# Reading the interface of a minibinder against an EVE domain protein

The target was an EVE domain-containing protein from Micromonosporaceae, possibly just one domain of it: MTSFILTWDGSDTGYFRTNYENDIAATAAGRRVRGRWSFGSRRSGTAAGDRVYLLRQNNRRGIIASGTLADGTIFPAPHWAGDPLKVTYYADILWDRVLPVADRLPFEELLTGAPGHNWRHIFASGQRLRPPADDQLADLWAFHTGEPGKSEGHD

The starting binder was an 88-residue miniprotein: SEKEKQEELDRLFEELFRRLMSLASRVKAGDTSQETLREAMETFRRIKREVPDVDTEGMEDDDLDVGGIVIYKDPKTGEYKAYDAYQQ

Predicted structure:
């Protein structure tokens, strides 16, 4: 299983004007929701079940979503105009958690809690997250998305 | 020193990334001149080439998808073309 970082430039367009709020609610209720996301210039190195995290860039930076690759295929899909030369390369994703921007895992926590990766050097969607950073992020994310109000203080 | 080398790489990345985001913003605003698109592609390639702690295996060099834009080289003309990225 390999982990990848996908990026969002922070714009209020596309997915963030359409499915985002519904996906927040659905994944908070424990449902997985199908979507897709650009893998940038990546064309290979992905497999079904690989882990993905969506990083908001530019401002209010942090991880806002997690999921898995449905089949691992990276495929071109036509842009809205139907021009075959205007494609974005996507993979199908099963999102298991989507957060409001206000509830993101903050970028500063990535720097301290997952130091195996230089988070200042994320520049494009589809970058691979190698050991030990993949496990470090998984631990951070599991803690961040855990249920509020559960007491684990004696563990 | 190792610390000096890392600080230098961080400065280089910050400069290149800021430039790339500025170029992407210009393209989104309508500047699709060959000069602008070529500079964005060159900046993107520099990041991949010159920042060694990023794993770029499996990424293409002639296809940029960052900053909310796509830039590609038209195979018929050899010219760069750009359009807005559609994230879904």
């Amino acid at each position: 299983m390999t982990s990848f970082i996908l990026t969002w430039d922070g714009s209020d367009t596309g997915y963030f004007r359409t499915n985002y709020e519904n996906d927040i609610a659905a994944t908070a209720a424990g449902r997985r929701v199908r979507g897709r996301w650009s893998f940038g210039s990546r064309r290979s190195g992905t497999a079904a079940g690989d882990r993905v995290y969506l990083l908001r860039q530019n401002n209010r930076r942090g991880i806002i979503a997690s999921g898995t690759l449905a089949d691992g295929t990276i495929f071109p899909a036509p842009h809205w105009a139907g021009d075959p030369l205007k494609v974005t390369y996507y993979a199908d994703i099963l999102w298991d958690r989507v957060l409001p921007v206000a509830d993101r895992l903050p970028f500063e926590e990535l720097l301290t809690g997952a130091p195996g990766h230089n988070w200042r050097h994320i520049f494009a969607s589809g970058q691979r997250l190698r050991p030990p950073a993949d496990d470090q992020l998984a631990d951070l994310w599991a803690f961040h998305t855990g249920e509020p109000g559960k007491s684990e203080g004696h563990d | 020193s190792e610390k000096e080398k890392q600080e230098e790489l961080d400065r280089l990345f910050e400069e290149l990334f800021r430039r790339l985001m500025s170029l992407a913003s210009r393209v989104k605003a309508g500047d699709t001149s060959q000069e602008t698109l070529r500079e964005a592609m060159e900046t993107f390639r520099r990041i991949k080439r010159e920042v060694p702690d990023v794993d770029t295996e499996g990424m293409e060099d002639d296809d940029l998808d960052v900053g909310g834009i796509v830039i590609y080289k038209d195979p018929k003309t050899g010219e760069y073309k750009a359009y807005d990225a559609y994230q879904q």

The site consisted largely of target loops and neighboring strands. In the starting complex, the binder's first two helices faced target His121 and Phe123. The binder loop after them ran past target Asn118, His121, Arg128 and Ser41 to Arg43, while the binder's tail lay near target Trp37, His79 and Tyr90.

All structures and binding changes here were computed, not measured. Each trial made one swap in the current lead, the best design up to that point, and was judged against it.

## 1. Methionine 59 to tyrosine

Swapping binder methionine 59 to tyrosine gave what was probably a better binder, by prediction. In the loop after the second helix, methionine had rested against target Ser41, Arg42 and Gln127. Tyrosine kept that packing, extended it to Gly126, and hydrogen-bonded to the target backbone at Ser125, Gly126 and Gln127.

Binder Asp55 and Gly58 also gained backbone bonds to target Arg128 and Ser44, although binder Asp84 lost its bond to target His79. A rigid ring with a hydroxyl seemed to suit a spot lined with backbone polar groups. This design became the current lead.

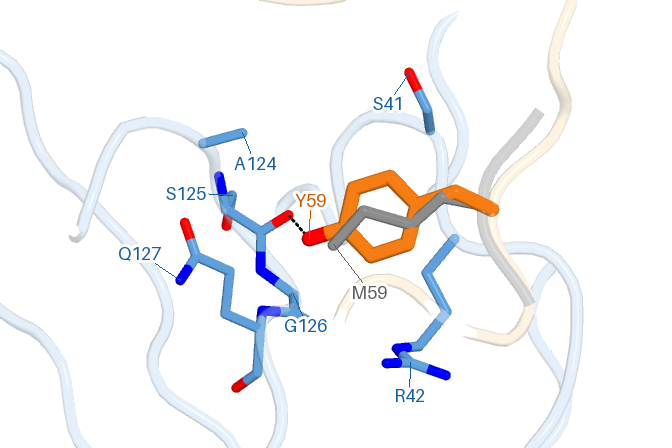
Methionine 59 to tyrosine, with the old side chain gray, the new one orange, and target residues including Ser41, Arg42 and Ser125 to Gln127 blue. These views use one predicted model apiece and draw its polar contacts as dashes; some don't hold up in repeat predictions, and the text doesn't count them.

## 2. Tyrosine 86 to histidine

The binder bearing tyrosine 86 to histidine was predicted to stick better than the current lead. In that lead, this tail tyrosine had no lasting contact with the target. Histidine lay against target Trp80 and hydrogen-bonded to target Asp9, while its backbone bonded to target His79 and Trp80. A compact ring that can both pack and donate a hydrogen bond plausibly matched the aromatic and acidic neighbors. The swap was carried forward.

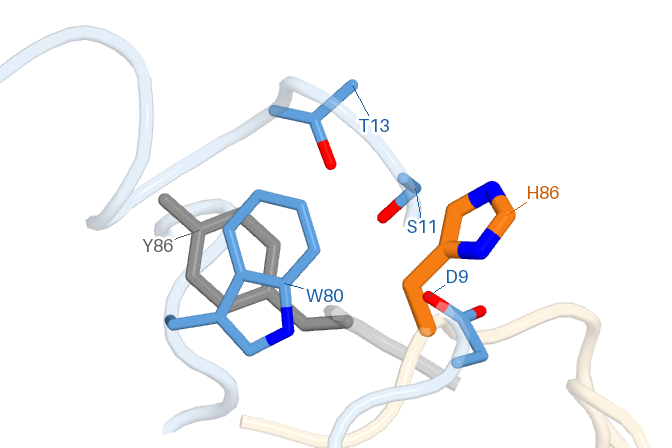
Tyrosine 86 to histidine near target Asp9 and Trp80, with the old binder laid onto the new pose.

## 3. Tyrosine 59 to methionine

Once tyrosine 59 to methionine was introduced, the binder became much weaker in the model. Methionine still touched target Ser41, Arg42 and Gln127, but the hydrogen bonds to the target backbone at Ser125 to Gln127 disappeared. Binder Asp55 also lost its backbone bond to target Arg128, and binder Thr56 left target Phe123. The reversal suggested that tyrosine steadied the surrounding loop, and Tyr59 stayed.

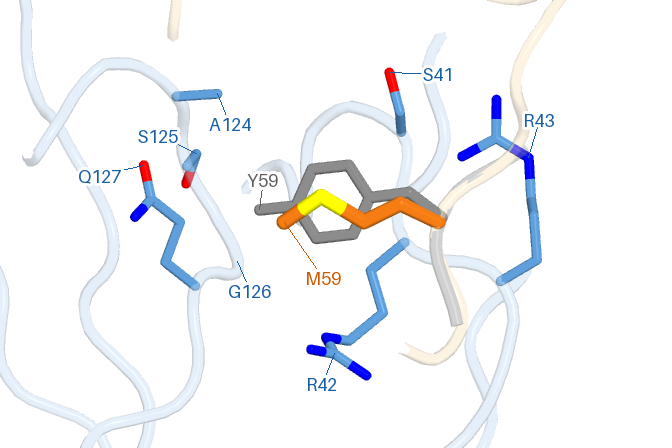
Tyrosine 59 to methionine among target Ser41 to Arg43 and Ala124 to Gln127.

## 4. Histidine 86 to glutamate

Taken on its own, histidine 86 to glutamate appeared to disfavor predicted binding. Glutamate still touched target Trp80, but lost the hydrogen bonds to target Asp9, His79 and Trp80. Binder Gln88 also let go of target Thr13, Gly14 and Ser38. A carboxylate normally cannot donate a hydrogen bond to Asp9 and may have been repelled by it. Histidine was kept.

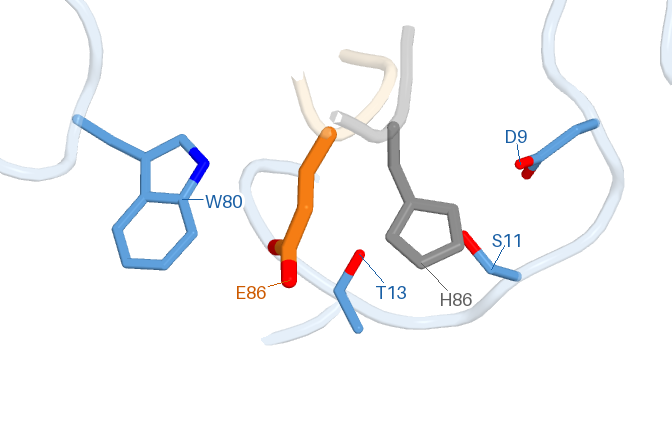
Histidine 86 to glutamate beside target Asp9, Ser11, Thr13 and Trp80.

## 5. Glycine 58 to threonine

Edited from glycine 58 to threonine, the binder was expected to bind far less strongly. This loop glycine had made backbone-to-backbone hydrogen bonds with target Arg43 and Ser44. The variant could not be placed reliably on the target, so its contacts were unknown. Threonine branches close to the backbone and may have lacked the room or flexibility available to glycine. The swap was dropped.

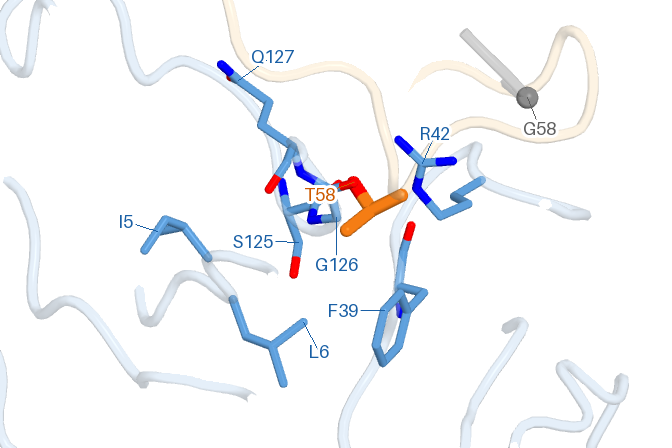
Glycine 58 to threonine, with the variant laid onto the earlier pose near target Phe39, Arg42 and Ser125 to Gln127.

## 6. Valine 54 to isoleucine

Predicted binding after valine 54 to isoleucine was on par with that of the current lead. From the binder loop, valine had leaned on target Phe123. The slightly larger isoleucine also reached target His121 and Gln127, but the wider contact brought no clear benefit. Either branched hydrophobic side chain seemed adequate, and valine remained.

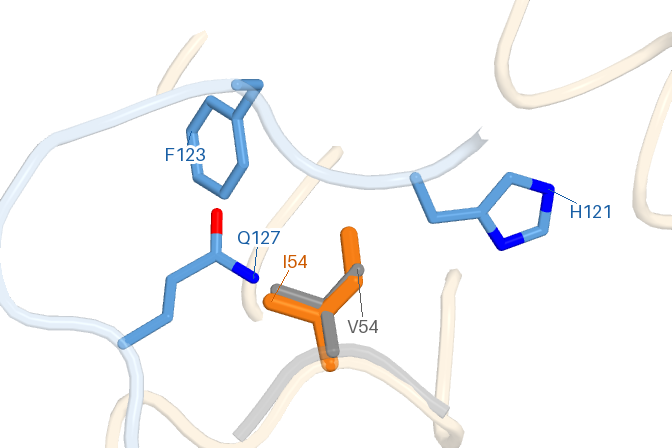
Valine 54 to isoleucine beside target His121, Phe123 and Gln127.

## 7. Aspartate 53 to tyrosine

Aspartate 53 to tyrosine probably made a much worse binder, according to the model. The loop aspartate had nestled against target His121 and hydrogen-bonded to it, whereas tyrosine found no stable partner.

The binder shifted on the target. Its Asp10 lost hydrogen bonds to target Asn118 and His121, and its Phe13 left target Phe123. New contacts from binder Glu14, Phe17 and Met21 to target His121 or Phe123 apparently did not compensate. Aspartate was retained.

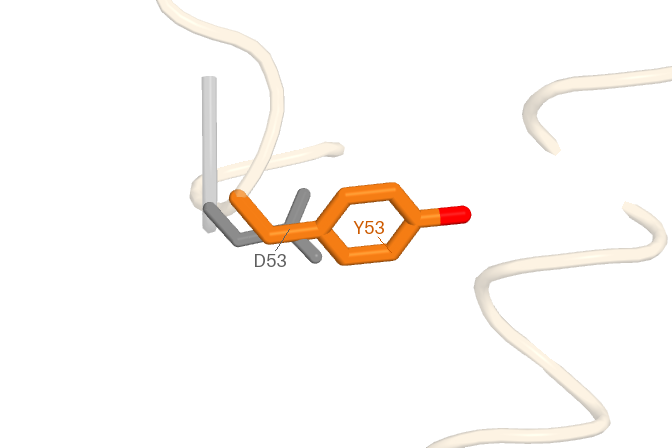
Aspartate 53 to tyrosine, with the old binder laid onto the new pose and no target residue near enough to draw.

## 8. Glutamate 60 to aspartate

With glutamate 60 changed to aspartate, the binder was predicted to stick less well than the current lead. Both loop residues made a backbone bond to target Ser41, but only glutamate lay against target Arg43. Binder Val54 gained contact with target His121, without rescuing the design. Since the charge was unchanged, the shorter reach was the likely cause. Glu60 stayed.

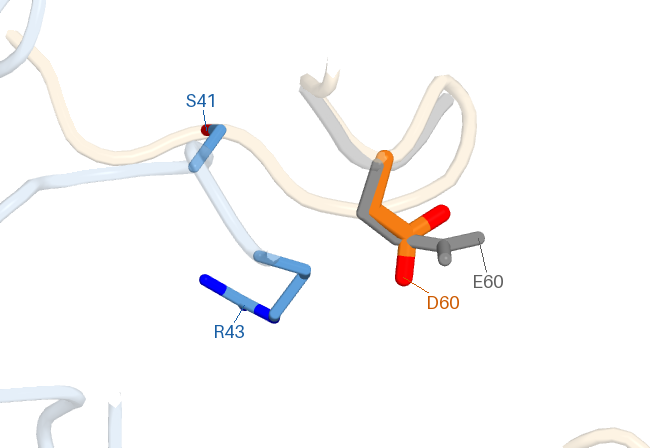
Glutamate 60 to aspartate next to target Ser41 and Arg43.

## 9. Leucine 64 to methionine

Once leucine 64 to methionine was in place, modelled binding became far weaker. Both residues, in the binder's first strand, only grazed target Ser41, so local contacts did not explain the drop.

The differences lay in the binder's tail. Its His86 left target Trp80 and its Gln88 lost bonds to the backbone of target Thr13 and Tyr15, while its Asp84 and Gln87 picked up target His79 and Trp80. Leucine may have supported the binder's own fold, and it was kept.

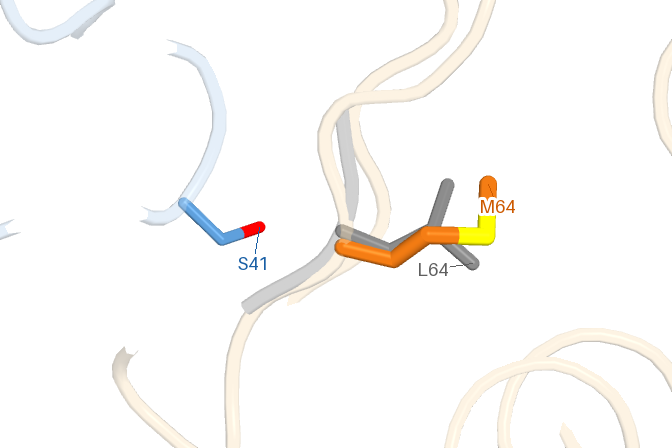
Leucine 64 to methionine near target Ser41.

## 10. Glycine 58 to aspartate

By itself, glycine 58 to aspartate appeared strongly unfavorable for computed binding. Aspartate formed a salt bridge with target Arg42, touched and hydrogen-bonded to target Ser44, and kept the backbone bond to target Arg43. However, glycine's backbone pairing with Ser44 was lost, as were bonds from binder Asp55, Glu57 and His86 to target Arg128, Arg42 and Asp9, respectively.

Together with the threonine result, this suggested that a side chain here disturbed the loop's fit, even when its charge suited the target. Glycine remained.

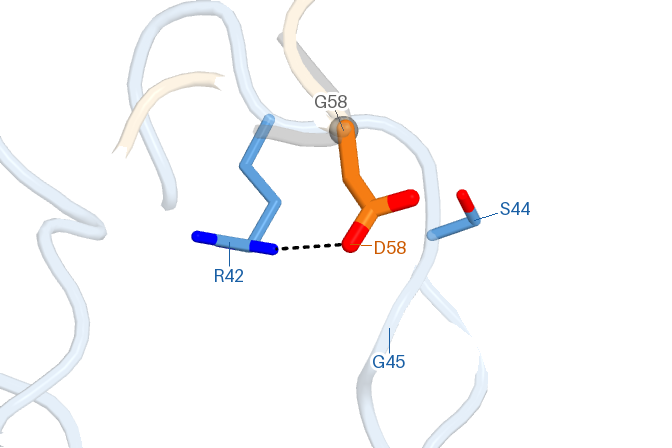
Glycine 58 to aspartate beside target Arg42, Ser44 and Gly45.

## 11. Aspartate 53 to glycine

When aspartate 53 was swapped to glycine, the binder was expected to hold the target much less strongly. The side chain that had bonded to target His121 was gone, and the model found no trustworthy arrangement of the complex. Bulk alone therefore seemed an incomplete explanation for the tyrosine result, and aspartate's own interactions probably mattered. The current lead was unchanged.

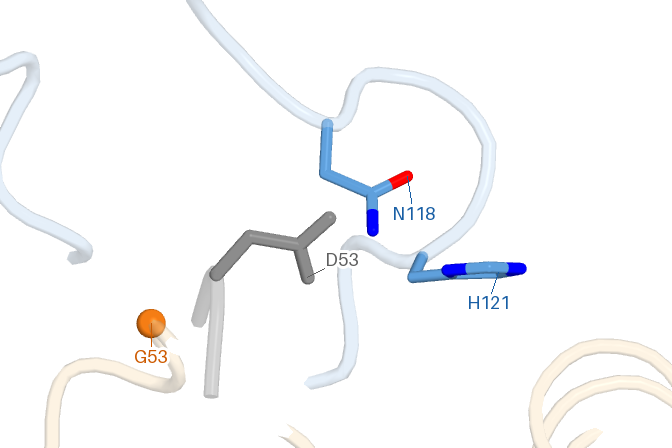
Aspartate 53 to glycine near target Asn118 and His121.

## 12. Tyrosine 59 to leucine

Modelled binding after tyrosine 59 to leucine was far below that of the current lead, and the binder's placement was too uncertain to read contacts from. Like methionine, leucine has neither a ring nor a hydroxyl to offer the target backbone at Ser125 to Gln127. Hydrophobicity alone seemed insufficient, and tyrosine stayed.

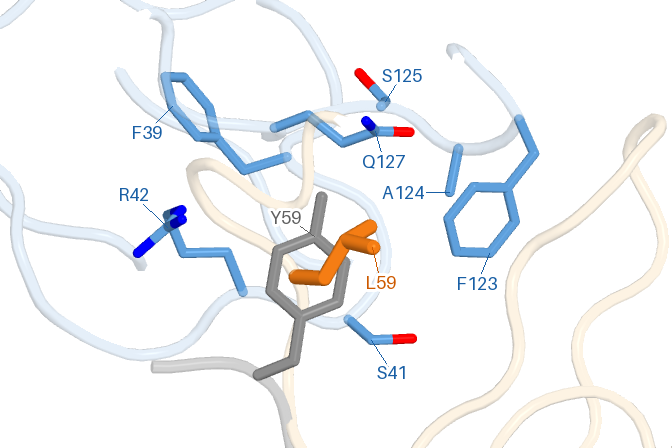
Tyrosine 59 to leucine, with the variant laid onto the earlier pose near target Ser41, Arg42, Ser125 and Gln127.

## 13. Histidine 86 to asparagine

Histidine 86 to asparagine gave a probably worse binder in the prediction. Asparagine only brushed target Asp9 and Thr13, losing histidine's hydrogen bonds and its packing against target Trp80. An amide can donate hydrogen bonds, so that ability was apparently not enough without histidine's size and shape. His86 was retained.

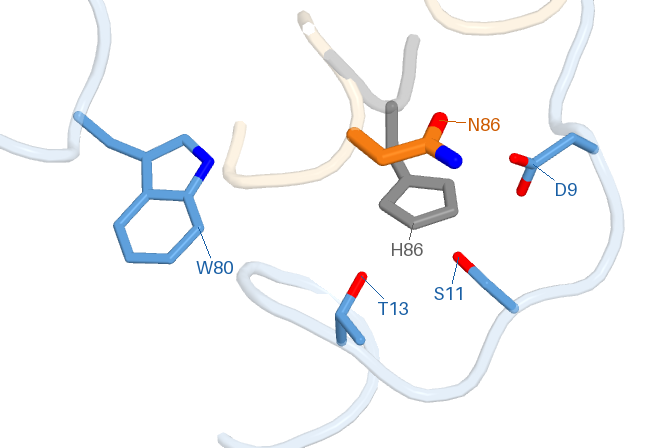
Histidine 86 to asparagine among target Asp9, Ser11, Thr13 and Trp80.

## 14. Aspartate 63 to tyrosine

The binder carrying aspartate 63 to tyrosine was predicted to stick better than the current lead. This first-strand aspartate had formed a salt bridge with target Arg43. Tyrosine gave that up but settled against target Gly40, Arg43 and Tyr89 and hydrogen-bonded to the backbone of target Val87. The position's backbone bond to target Ser41 survived.

Broad ring packing and a new hydrogen bond plausibly outweighed the charge pair. This design became the current lead.

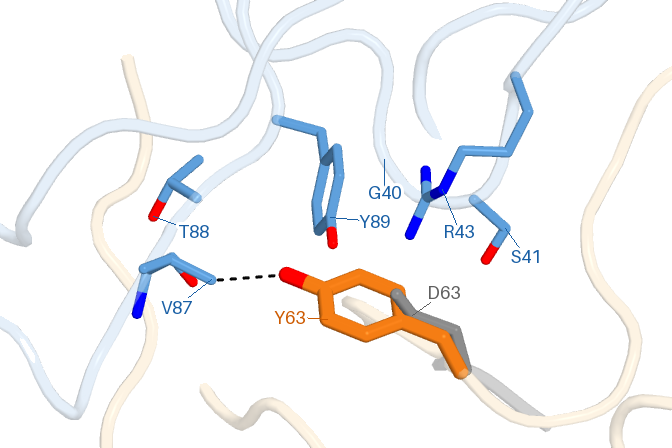
Aspartate 63 to tyrosine among target Gly40, Ser41, Arg43 and Val87 to Tyr89.

## 15. Isoleucine 47 to leucine

With isoleucine 47 to leucine introduced, the binder became neither tighter nor weaker in the model. Both side chains reached from the second helix to target Phe123. Binder Lys48 gained contact with that ring as binder Val54 lost it, and binder Gln87 met target Trp8. The patch seemed to tolerate either hydrophobic shape, and isoleucine stayed.

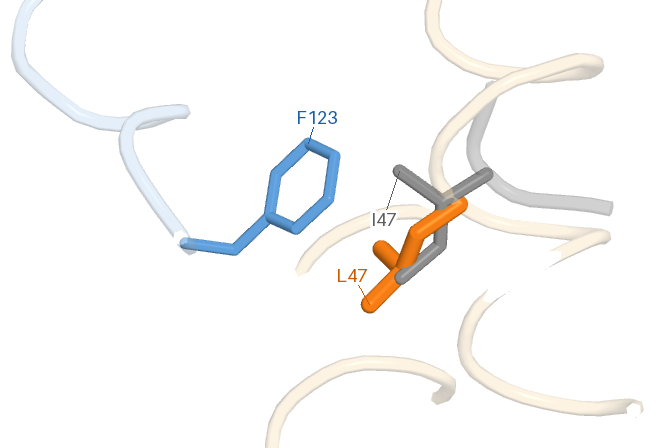
Isoleucine 47 to leucine against target Phe123.

## 16. Aspartate 53 to serine

Taken alone, aspartate 53 to serine appeared to disfavor predicted binding heavily. In the current lead, aspartate hydrogen-bonded to both target Asn118 and His121, whereas serine merely skimmed target Arg130. Binder Leu9, Asp10 and Val51 also lost their hold on His121, while binder Phe17 and Leu20 gained contacts with target His121 and Phe123, respectively. A short, neutral hydroxyl seemed unable to replace the carboxylate, so the swap was dropped.

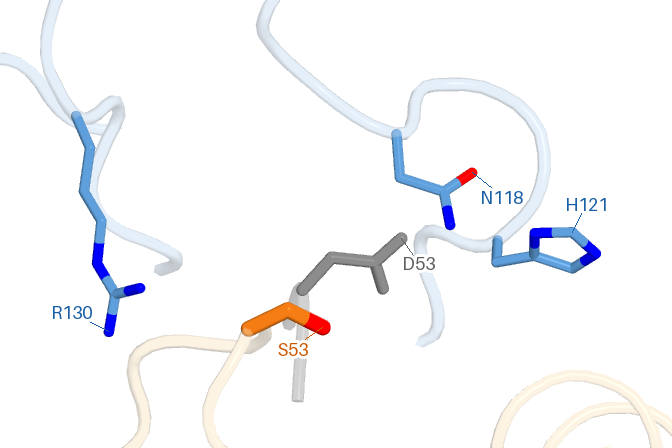
Aspartate 53 to serine near target Asn118, His121 and Arg130.

## 17. Aspartate 53 to threonine

Given the swap of aspartate 53 to threonine, the binder was expected to bind less strongly. Like serine, threonine lost the bonds to target Asn118 and His121 and made only glancing contact with target Arg130. The same contacts rearranged around His121, and binder Val66 also reached target Phe123. The contacts did not clearly explain why the penalty was smaller than with serine. Aspartate remained.

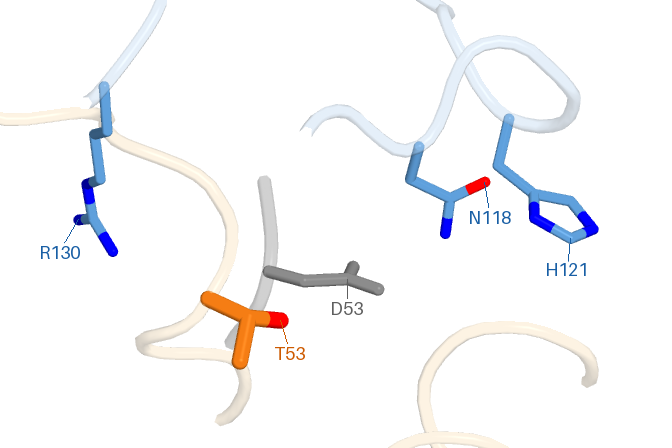
Aspartate 53 to threonine near target Asn118, His121 and Arg130.

## What the target wants from a binder

The best design combined methionine 59 to tyrosine, tyrosine 86 to histidine and aspartate 63 to tyrosine. It was predicted to bind far better than the starting design, with a confidently modelled interface.

Its sequence was: SEKEKQEELDRLFEELFRRLMSLASRVKAGDTSQETLREAMETFRRIKREVPDVDTEGYEDDYLDVGGIVIYKDPKTGEYKAYDAHQQ

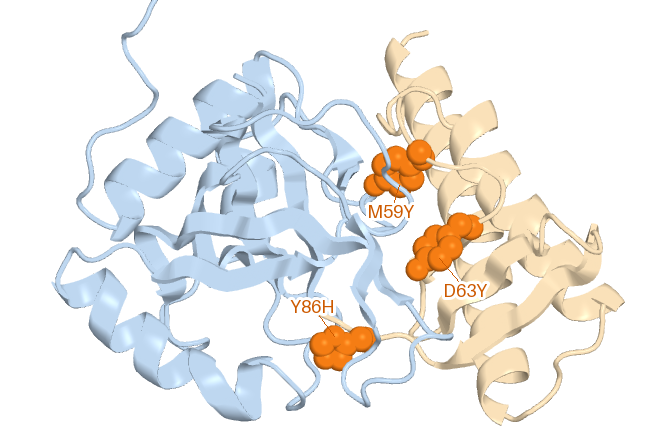
The whole final complex, with the target pale blue, the binder pale orange, and side chains that differ from the start as orange spheres.

The predictions favored tyrosine at binder positions 59 and 63, where it could lie against the target and hydrogen-bond to its backbone. They favored aspartate at 53 for target Asn118 and His121, glycine at 58 for backbone pairing with target Arg43 and Ser44, and glutamate's reach at 60 toward target Arg43. Histidine was the best residue tried at 86, although only its backbone bond to target His79 persisted in the final model, leaving its side chain's role less certain.

Around target Phe123, binder positions 47 and 54 accepted similar hydrophobic residues without a predicted gain. Binder Phe13, Phe17 and Phe44 also covered that ring, and binder Asp55 and Glu57 paired with target Arg128, but none of these was tested by a swap.

The predictions argued against replacing Asp53, adding a side chain at 58, using an aliphatic residue at 59, shortening Glu60, or putting glutamate or asparagine at 86. They also favored leucine over methionine at 64, despite its slight contact with the target. Overall, they favored side chains that combined packing with hydrogen bonding while leaving the binder loop's backbone pairing with the target intact.